The target was the E2 component of pyruvate dehydrogenase (dihydrolipoamide acetyltransferase) from Alteromonadaceae bacterium 2753L.S.0a.02, possibly a single domain of it. Its site combined a largely hydrophobic helical face with strands and loops bearing acidic side chains.

Target sequence: MSMALCVLNQHMFSLIFKALNKAFVTDEKDAMEEESPEVIITEQSVIRVPNIGSQSAEIIEIHAKKGDIIKTDQVLIVLESEKCVLEIPSPYLCKIEEVLVHIGNIVSENDALIQVSPHS

The binder was a 121-residue nanobody, numbered here sequentially rather than by an antibody scheme.

Starting sequence: EVQLVESGGGLVQPGGSLRLSCAASGSIFSYLVLAWYRQAPGKGRELVAGITRNGNTEYADSVKGRFTISRDNAKNTLYLQMNSLRPEDTAVYYCAFIRAIRGLSEFRHYWGQGTLVTVSS

In silico complex, binder last:
Amino acid sequence: MSMALCVLNQHMFSLIFKALNKAFVTDEKDAMEEESPEVIITEQSVIRVPNIGSQSAEIIEIHAKKGDIIKTDQVLIVLESEKCVLEIPSPYLCKIEEVLVHIGNIVSENDALIQVSPHS
Amino acid sequence: EVQLVESGGGLVQPGGSLRLSCAASGSIFSYLVLAWYRQAPGKGRELVAGITRNGNTEYADSVKGRFTISRDNAKNTLYLQMNSLRPEDTAVYYCAFIRAIRGLSEFRHYWGQGTLVTVSS
């Protein structure tokens, strides 16, 4: 239930602040050599709201449209719950067939977001 | 898409003060952390200060006690009050908002264009 910690107390923020600083100091050369492998699908699928640690969330941004080719981990949708903002990345390399939601929709875990197909 | 525009940079003498602003252009502004970074010539971009949605703040040791990060949610604006400025504070200052991708272990930054601060006699 990692998403339940979107409202950060001071201790958690101190840790995150150090991580944000560290990530920038040592990033460039090693990051280019360590590209994540793409995760593929072999048949049409639906990307759904993951476990978000709360009862519901509002869709506040959509970064996908029909026809897009999306890489694994590319951000598709941004949700906002009570005090938490979450980016929903694509689990796959895929093509967007249909976006099933609109900005302002209220969604819960397992609600359908985006219909996708294999990118061959 | 949210765009960030920094302003308030300029030339100031050592010991002086300056207030930077960062306006968001979108109607919806969401984030895990709002932050100021800076980049001195020939150096990498470094984190200066951050603020969370519930108002917790953190600062780099080099600016602690001299800089104050704040926000005005009604105006969708982030601020950095810089006091007791030193020549080593000279840099392009960038505002950013940061979202978590995989819980709290991976982050994505969304940057402004930067505003130049020069501290010099």

All structures, and all judgments of whether a substitution helped, hurt or preserved binding, were computed rather than measured.

## Round 1: Arg53Val

Arg53, in the binder's CDR2, formed a salt bridge with target Glu80 and lay against target Val85. Introducing Arg53Val was expected to weaken binding. No reliable pose emerged, but valine lacks the charge and reach for that bridge, a plausible cause. The starting design remained the current lead.

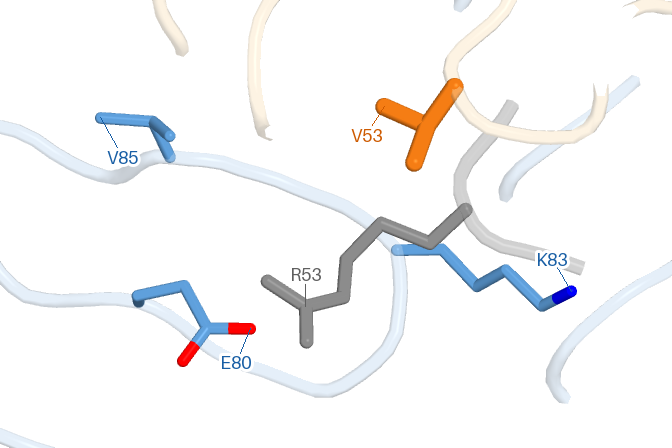
Arg53Val, with the old side chain gray, the new one orange, and target Glu80, Lys83 and Val85 blue. Each close-up shows one of several predicted models, with close polar atoms joined by dashes; a bond that most other predictions lack is treated as absent in the text.

## Round 2: Leu32Ala

Leu32Ala shortened a CDR1 side chain that touched target Leu8. The model indicated a weaker interface, and the substitution was dropped. The variant could not be placed with confidence; a lone methyl group may have offered nothing to replace the leucine's contact.

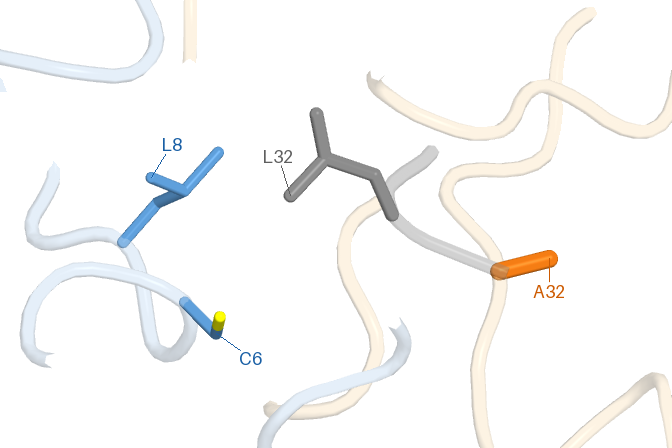
Leu32Ala, overlaid on the earlier pose, beside target Cys6 and Leu8.

## Round 3: Ile51Trp

Ile51Trp enlarged a CDR2 residue that only grazed target Phe13. Predicted binding deteriorated, so isoleucine stayed. The new contacts were uncertain, though the bulky indole may have crowded the base of the loop.

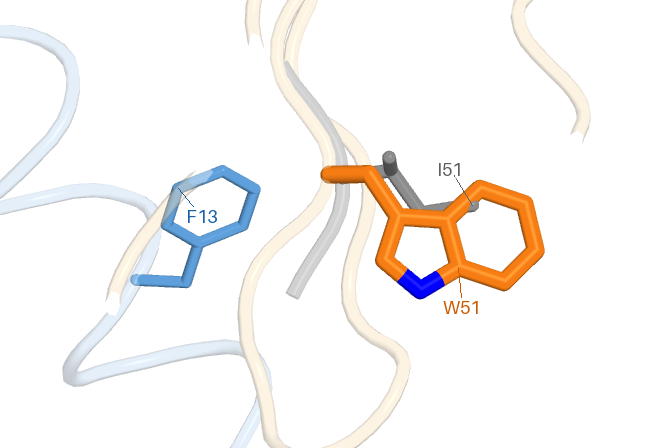
Ile51Trp, overlaid on the earlier pose, near target Phe13.

## Round 4: His109Pro

His109 of CDR3 brushed target Leu20 and Phe24. Under His109Pro, computed binding was worse, and the current lead stood. There was no dependable pose, but proline restricts the backbone and removes an amide hydrogen, which could have distorted the loop.

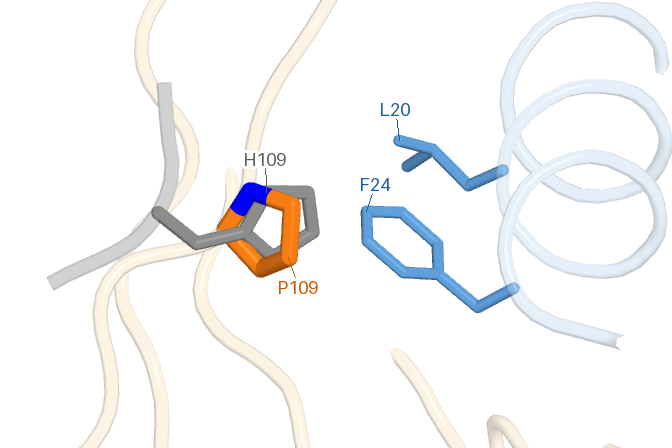
His109Pro with target Leu20 and Phe24.

## Round 5: Ser30Pro and Val33Pro

In CDR1, Ser30 rested on target Val85, and Val33 on target Phe13 and Leu20. The prediction for Ser30Pro with Val33Pro was a probable impairment, and neither was kept. The bound arrangement was unresolved. Two prolines may have strained the loop, although their effects could not be separated.

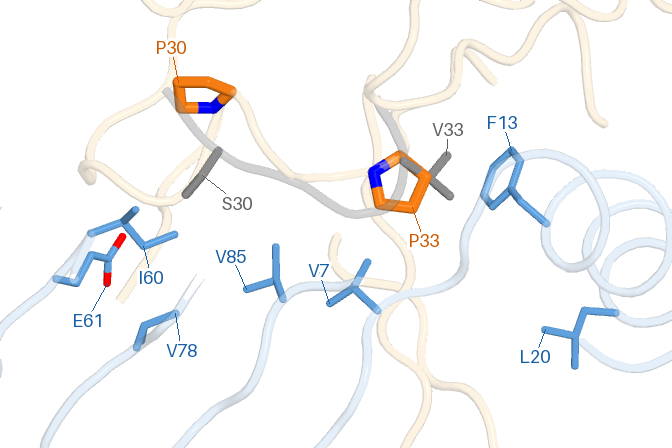
Ser30Pro and Val33Pro with target residues including Phe13, Leu20 and Val85.

## Round 6: Thr52Phe, Gly103His and Tyr110His

Thr52 of CDR2 contacted target Leu8 and Phe13. In CDR3, Gly103 skimmed target Met3, while Tyr110 lay against target Glu87 and hydrogen-bonded to it. Together, Thr52Phe, Gly103His and Tyr110His rendered the modelled binder less potent than the current lead and were discarded. Without a trustworthy pose, crowding by phenylalanine was only one possible explanation.

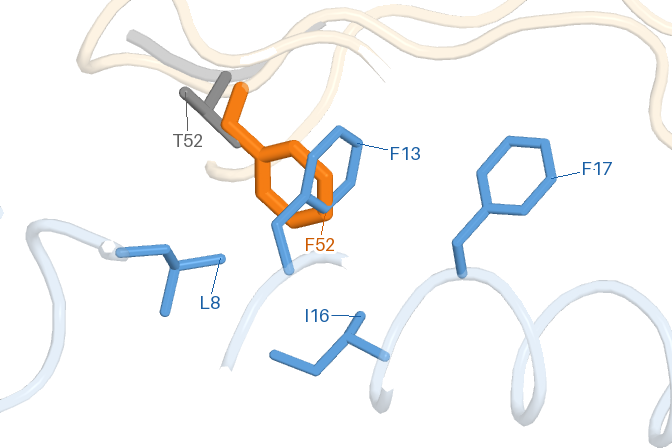
Thr52Phe, overlaid on the earlier pose, among target Leu8, Phe13, Ile16 and Phe17.

## Round 7: Thr52Ile, Leu104Val and Tyr110Gly

Thr52Ile and Tyr110Gly revisited two of those positions, while Leu104Val trimmed a CDR3 residue in marginal contact with target Leu5 and Met12. Adding all three was expected to loosen binding, and none was retained. No pose was convincing. Glycine cannot reproduce the tyrosine's side-chain bond to target Glu87, but any of the substitutions could have been responsible.

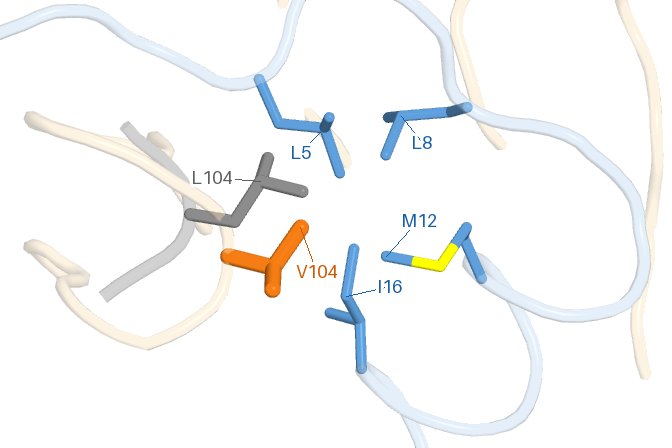
Leu104Val with target Leu5, Leu8, Met12 and Ile16.

## Round 8: Ala100Arg

Ala100Arg placed a long, positive side chain where CDR3 lightly touched target Glu87. The model reported a weakened interface, so alanine stayed. The geometry was uncertain; lack of room may have outweighed any attraction to the nearby acid.

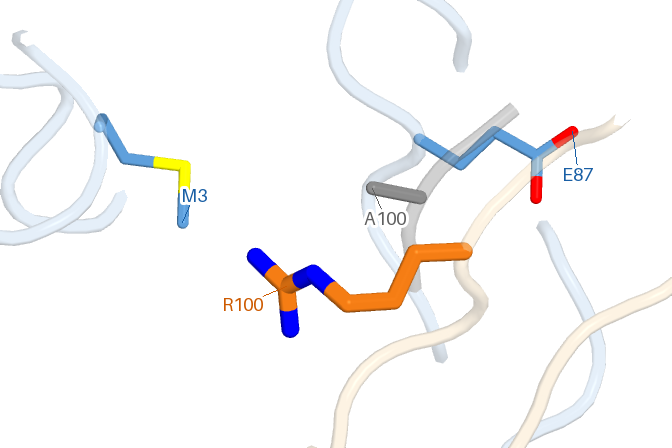
Ala100Arg, overlaid on the earlier pose, near target Met3 and Glu87.

## Round 9: Thr52Pro

Thr52Pro alone altered the CDR2 residue facing target Leu8 and Phe13. For this variant, predicted binding declined, and threonine was kept. No firm pose was available, but proline may have bent the loop away from a shape that suited these hydrophobic residues.

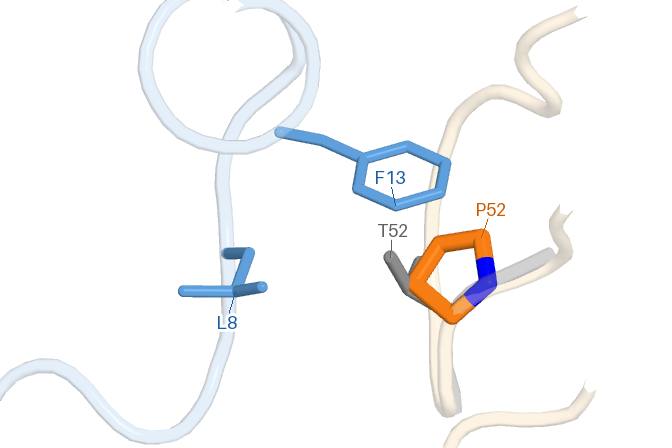
Thr52Pro, overlaid on the earlier pose, beside target Leu8 and Phe13.

## Round 10: Ser30Gly

Ser30Gly removed the small CDR1 side chain resting on target Val85. Computed binding was essentially unaffected, and the starting design remained the current lead. Gly30 only grazed target Val85 and Glu87, while framework Tyr37 gained a hydrogen bond to the backbone of target Leu20. The serine apparently contributed little, or the new bond offset its loss.

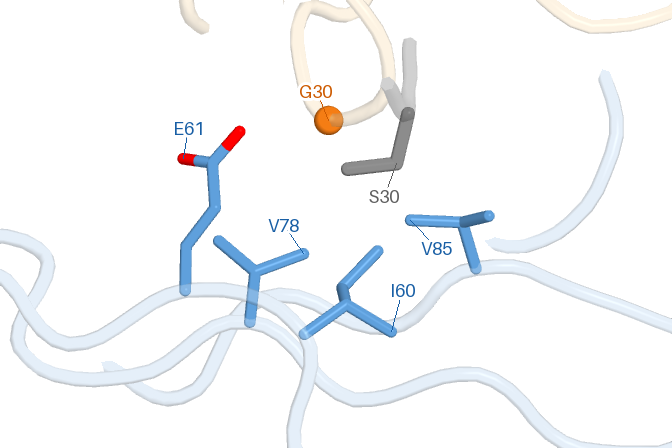
Ser30Gly with target Ile60, Glu61, Val78 and Val85.

## Round 11: Asn56Leu, Arg102Tyr and Glu106Asn

Asn56 of CDR2 hydrogen-bonded to the backbone of target Leu8 and touched target Gln10. In CDR3, Arg102 formed a salt bridge with target Asp73, whereas Glu106 had no steady target partner. The prediction for Asn56Leu, Arg102Tyr and Glu106Asn together was a large improvement, and this variant became the current lead.

Leu56 packed against target Leu8 and Asn9. Tyr102 lay on target Pro50 and Ile88, hydrogen-bonded to the backbone of target Asn51, and paired its own backbone with that of target Glu87, which binder Arg108 now also touched. Nonpolar packing and backbone pairing may have been worth more than the lost polar contacts, though no single substitution could be credited.

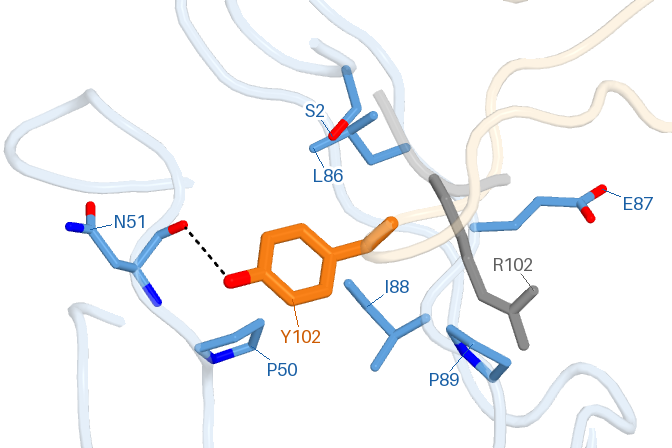
Arg102Tyr, with the old binder overlaid on the new pose, among target residues including Pro50, Asn51, Glu87 and Ile88.

## Round 12: Val33Pro and Arg99Gln

Binder Val33 sat against target Phe13 and Leu20. Arg99 of CDR3 formed salt bridges with target Glu61 and Glu87 and lay along target Val78. Val33Pro with Arg99Gln left the binder far less potent in the prediction, and both were rejected. No credible pose resulted. Neutral glutamine cannot form those bridges, but the proline, also present in round 5, could have been at fault too.

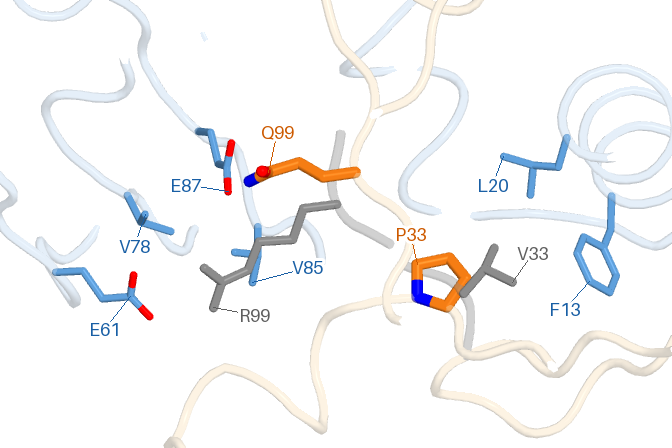
Val33Pro and Arg99Gln, overlaid on the earlier pose, with target residues including Phe13, Leu20, Glu61 and Glu87.

## Round 13: Thr57Ser, Arg99Phe and Tyr110Arg

Thr57Ser changed a CDR2 residue whose backbone hydrogen-bonded to target Gln10, Arg99Phe replaced the bridging arginine, and Tyr110Arg replaced a hydrogen-bond partner of target Glu87. Adding these was expected to make binding much weaker, so the current lead stood. The new contacts could not be established. Loss of Arg99 was again a suspect, and a positive charge at position 110 did not rescue the combination.

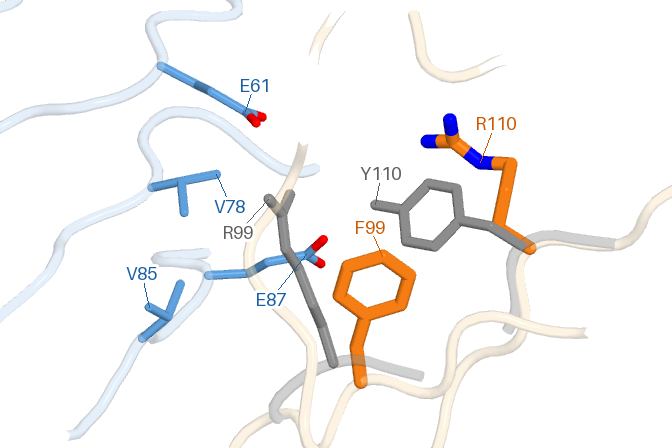
Arg99Phe and Tyr110Arg, overlaid on the earlier pose, with target Glu61, Val78, Val85 and Glu87.

## Round 14: Leu32Asp

Leu32Asp put an acid in place of the CDR1 leucine touching target Leu8. The model indicated a much stronger interface, and the variant became the current lead. Asp32 contacted target Leu5 and Val85 and hydrogen-bonded to the latter's backbone. Binder Arg53 also gained a bond to the backbone of target Ser81 and contact with target Cys84. A short polar group may have anchored this region to the target's strand, as neither leucine nor alanine could.

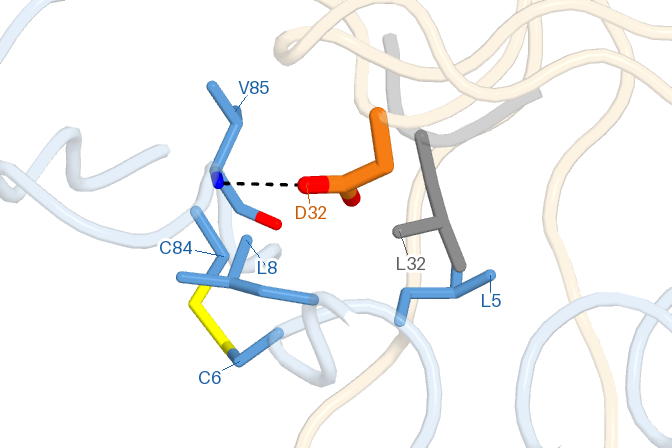
Leu32Asp with target Leu5, Cys6, Leu8, Cys84 and Val85.

## Round 15: Asp32Leu, Tyr102Arg and Ser105Thr

Asp32Leu reverted the residue bonded to target Val85. Tyr102Arg reverted one that by now lay on target Pro50, Leu86 and Ile88 and paired with the backbone of target Glu87. Ser105Thr altered a CDR3 position without lasting target contact. Predicted binding deteriorated sharply, and the variant was set aside.

Leu32 returned to target Leu8, and Arg102 bridged to target Asp73 and touched target Pro89. Binder Arg108 gained a bond to the backbone of target Asp73, but Arg53 lost its recent contacts and Arg99 lost its packing against target Val85. Undoing round 14 probably explained at least part of the decline.

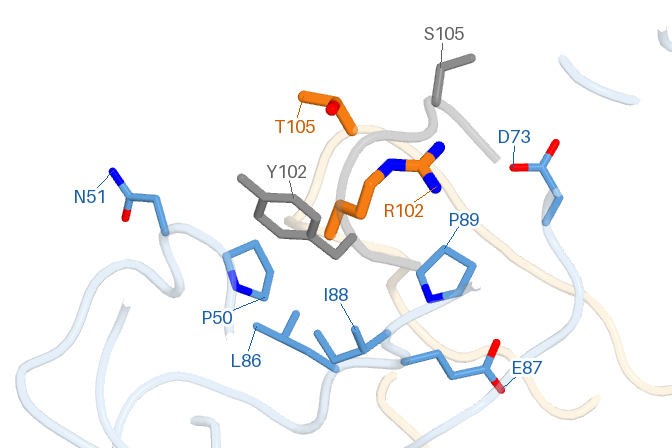
Tyr102Arg and Ser105Thr with target residues including Pro50, Asp73, Ile88 and Pro89.

## Round 16: Ile51Leu and Thr57Ile

In CDR2, Ile51 grazed target Phe13, and the backbone of Thr57 bonded to target Gln10. Under Ile51Leu with Thr57Ile, computed binding was better, and both entered the current lead. The new residues made the same contacts as the old, leaving the gain unexplained.

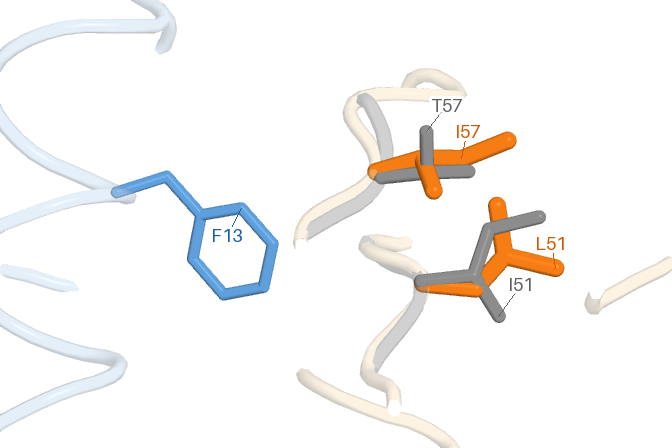
Ile51Leu and Thr57Ile with target Phe13.

## Round 17: Leu51Ile and Tyr110His

Leu51Ile restored the original residue beside target Phe13, and Tyr110His replaced the tyrosine bonded to target Glu87. The prediction was a probable draw, so the current lead was retained. Ile51 still only brushed its neighbor, and His110 kept a faint contact without the hydrogen bond. That bond thus seemed dispensable, and Ile57 the likelier source of the previous gain, although opposing effects could have cancelled.

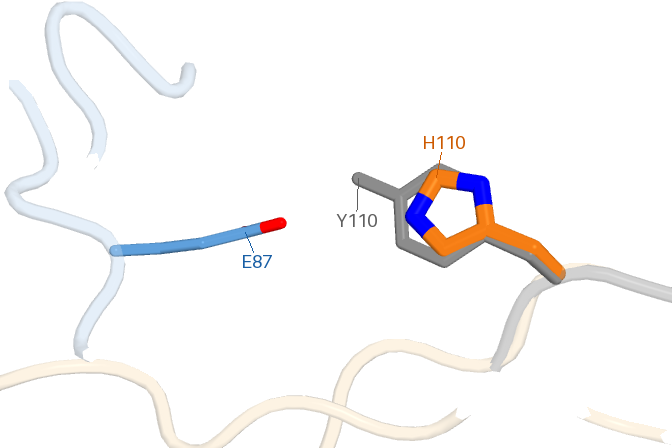
Tyr110His with target Glu87.

## The final design

The best design came from round 16 and was predicted to bind far better than the start, with a confidently modelled interface. It carried Leu32Asp, Ile51Leu, Asn56Leu, Thr57Ile, Arg102Tyr and Glu106Asn.

Final sequence: EVQLVESGGGLVQPGGSLRLSCAASGSIFSYDVLAWYRQAPGKGRELVAGLTRNGLIEYADSVKGRFTISRDNAKNTLYLQMNSLRPEDTAVYYCAFIRAIYGLSNFRHYWGQGTLVTVSS

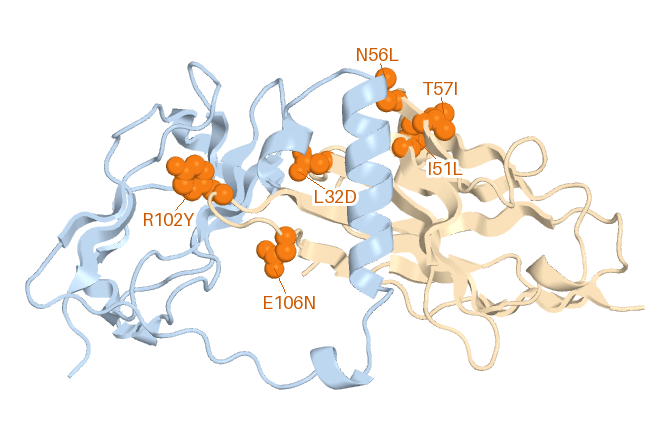
The final complex, with the target pale blue, the binder pale orange, and side chains that differ from the start as orange spheres.

Along the target's strands and loops, the predictions favored a short hydrogen-bonding acid at binder position 32, the only gain traced to one substitution. They also favored keeping Arg53 opposite target Glu80 and, on evidence from combined substitutions, Arg99 opposite target Glu61 and Glu87, with an aromatic Tyr102 against target Pro50 and Ile88.

Binder Val33, Leu47, Leu56, Ile98, Phe107 and Trp111 covered the hydrophobic helical region, while Glu58 hydrogen-bonded to target Gln10 and Ser14, though most of these positions were never varied. Ser30 and Tyr110 of the binder appeared more tolerant of change. The predictions favored avoiding alanine at 32, much greater bulk at 51 or 100, loss of the bridging arginines, and proline at the loop positions tried.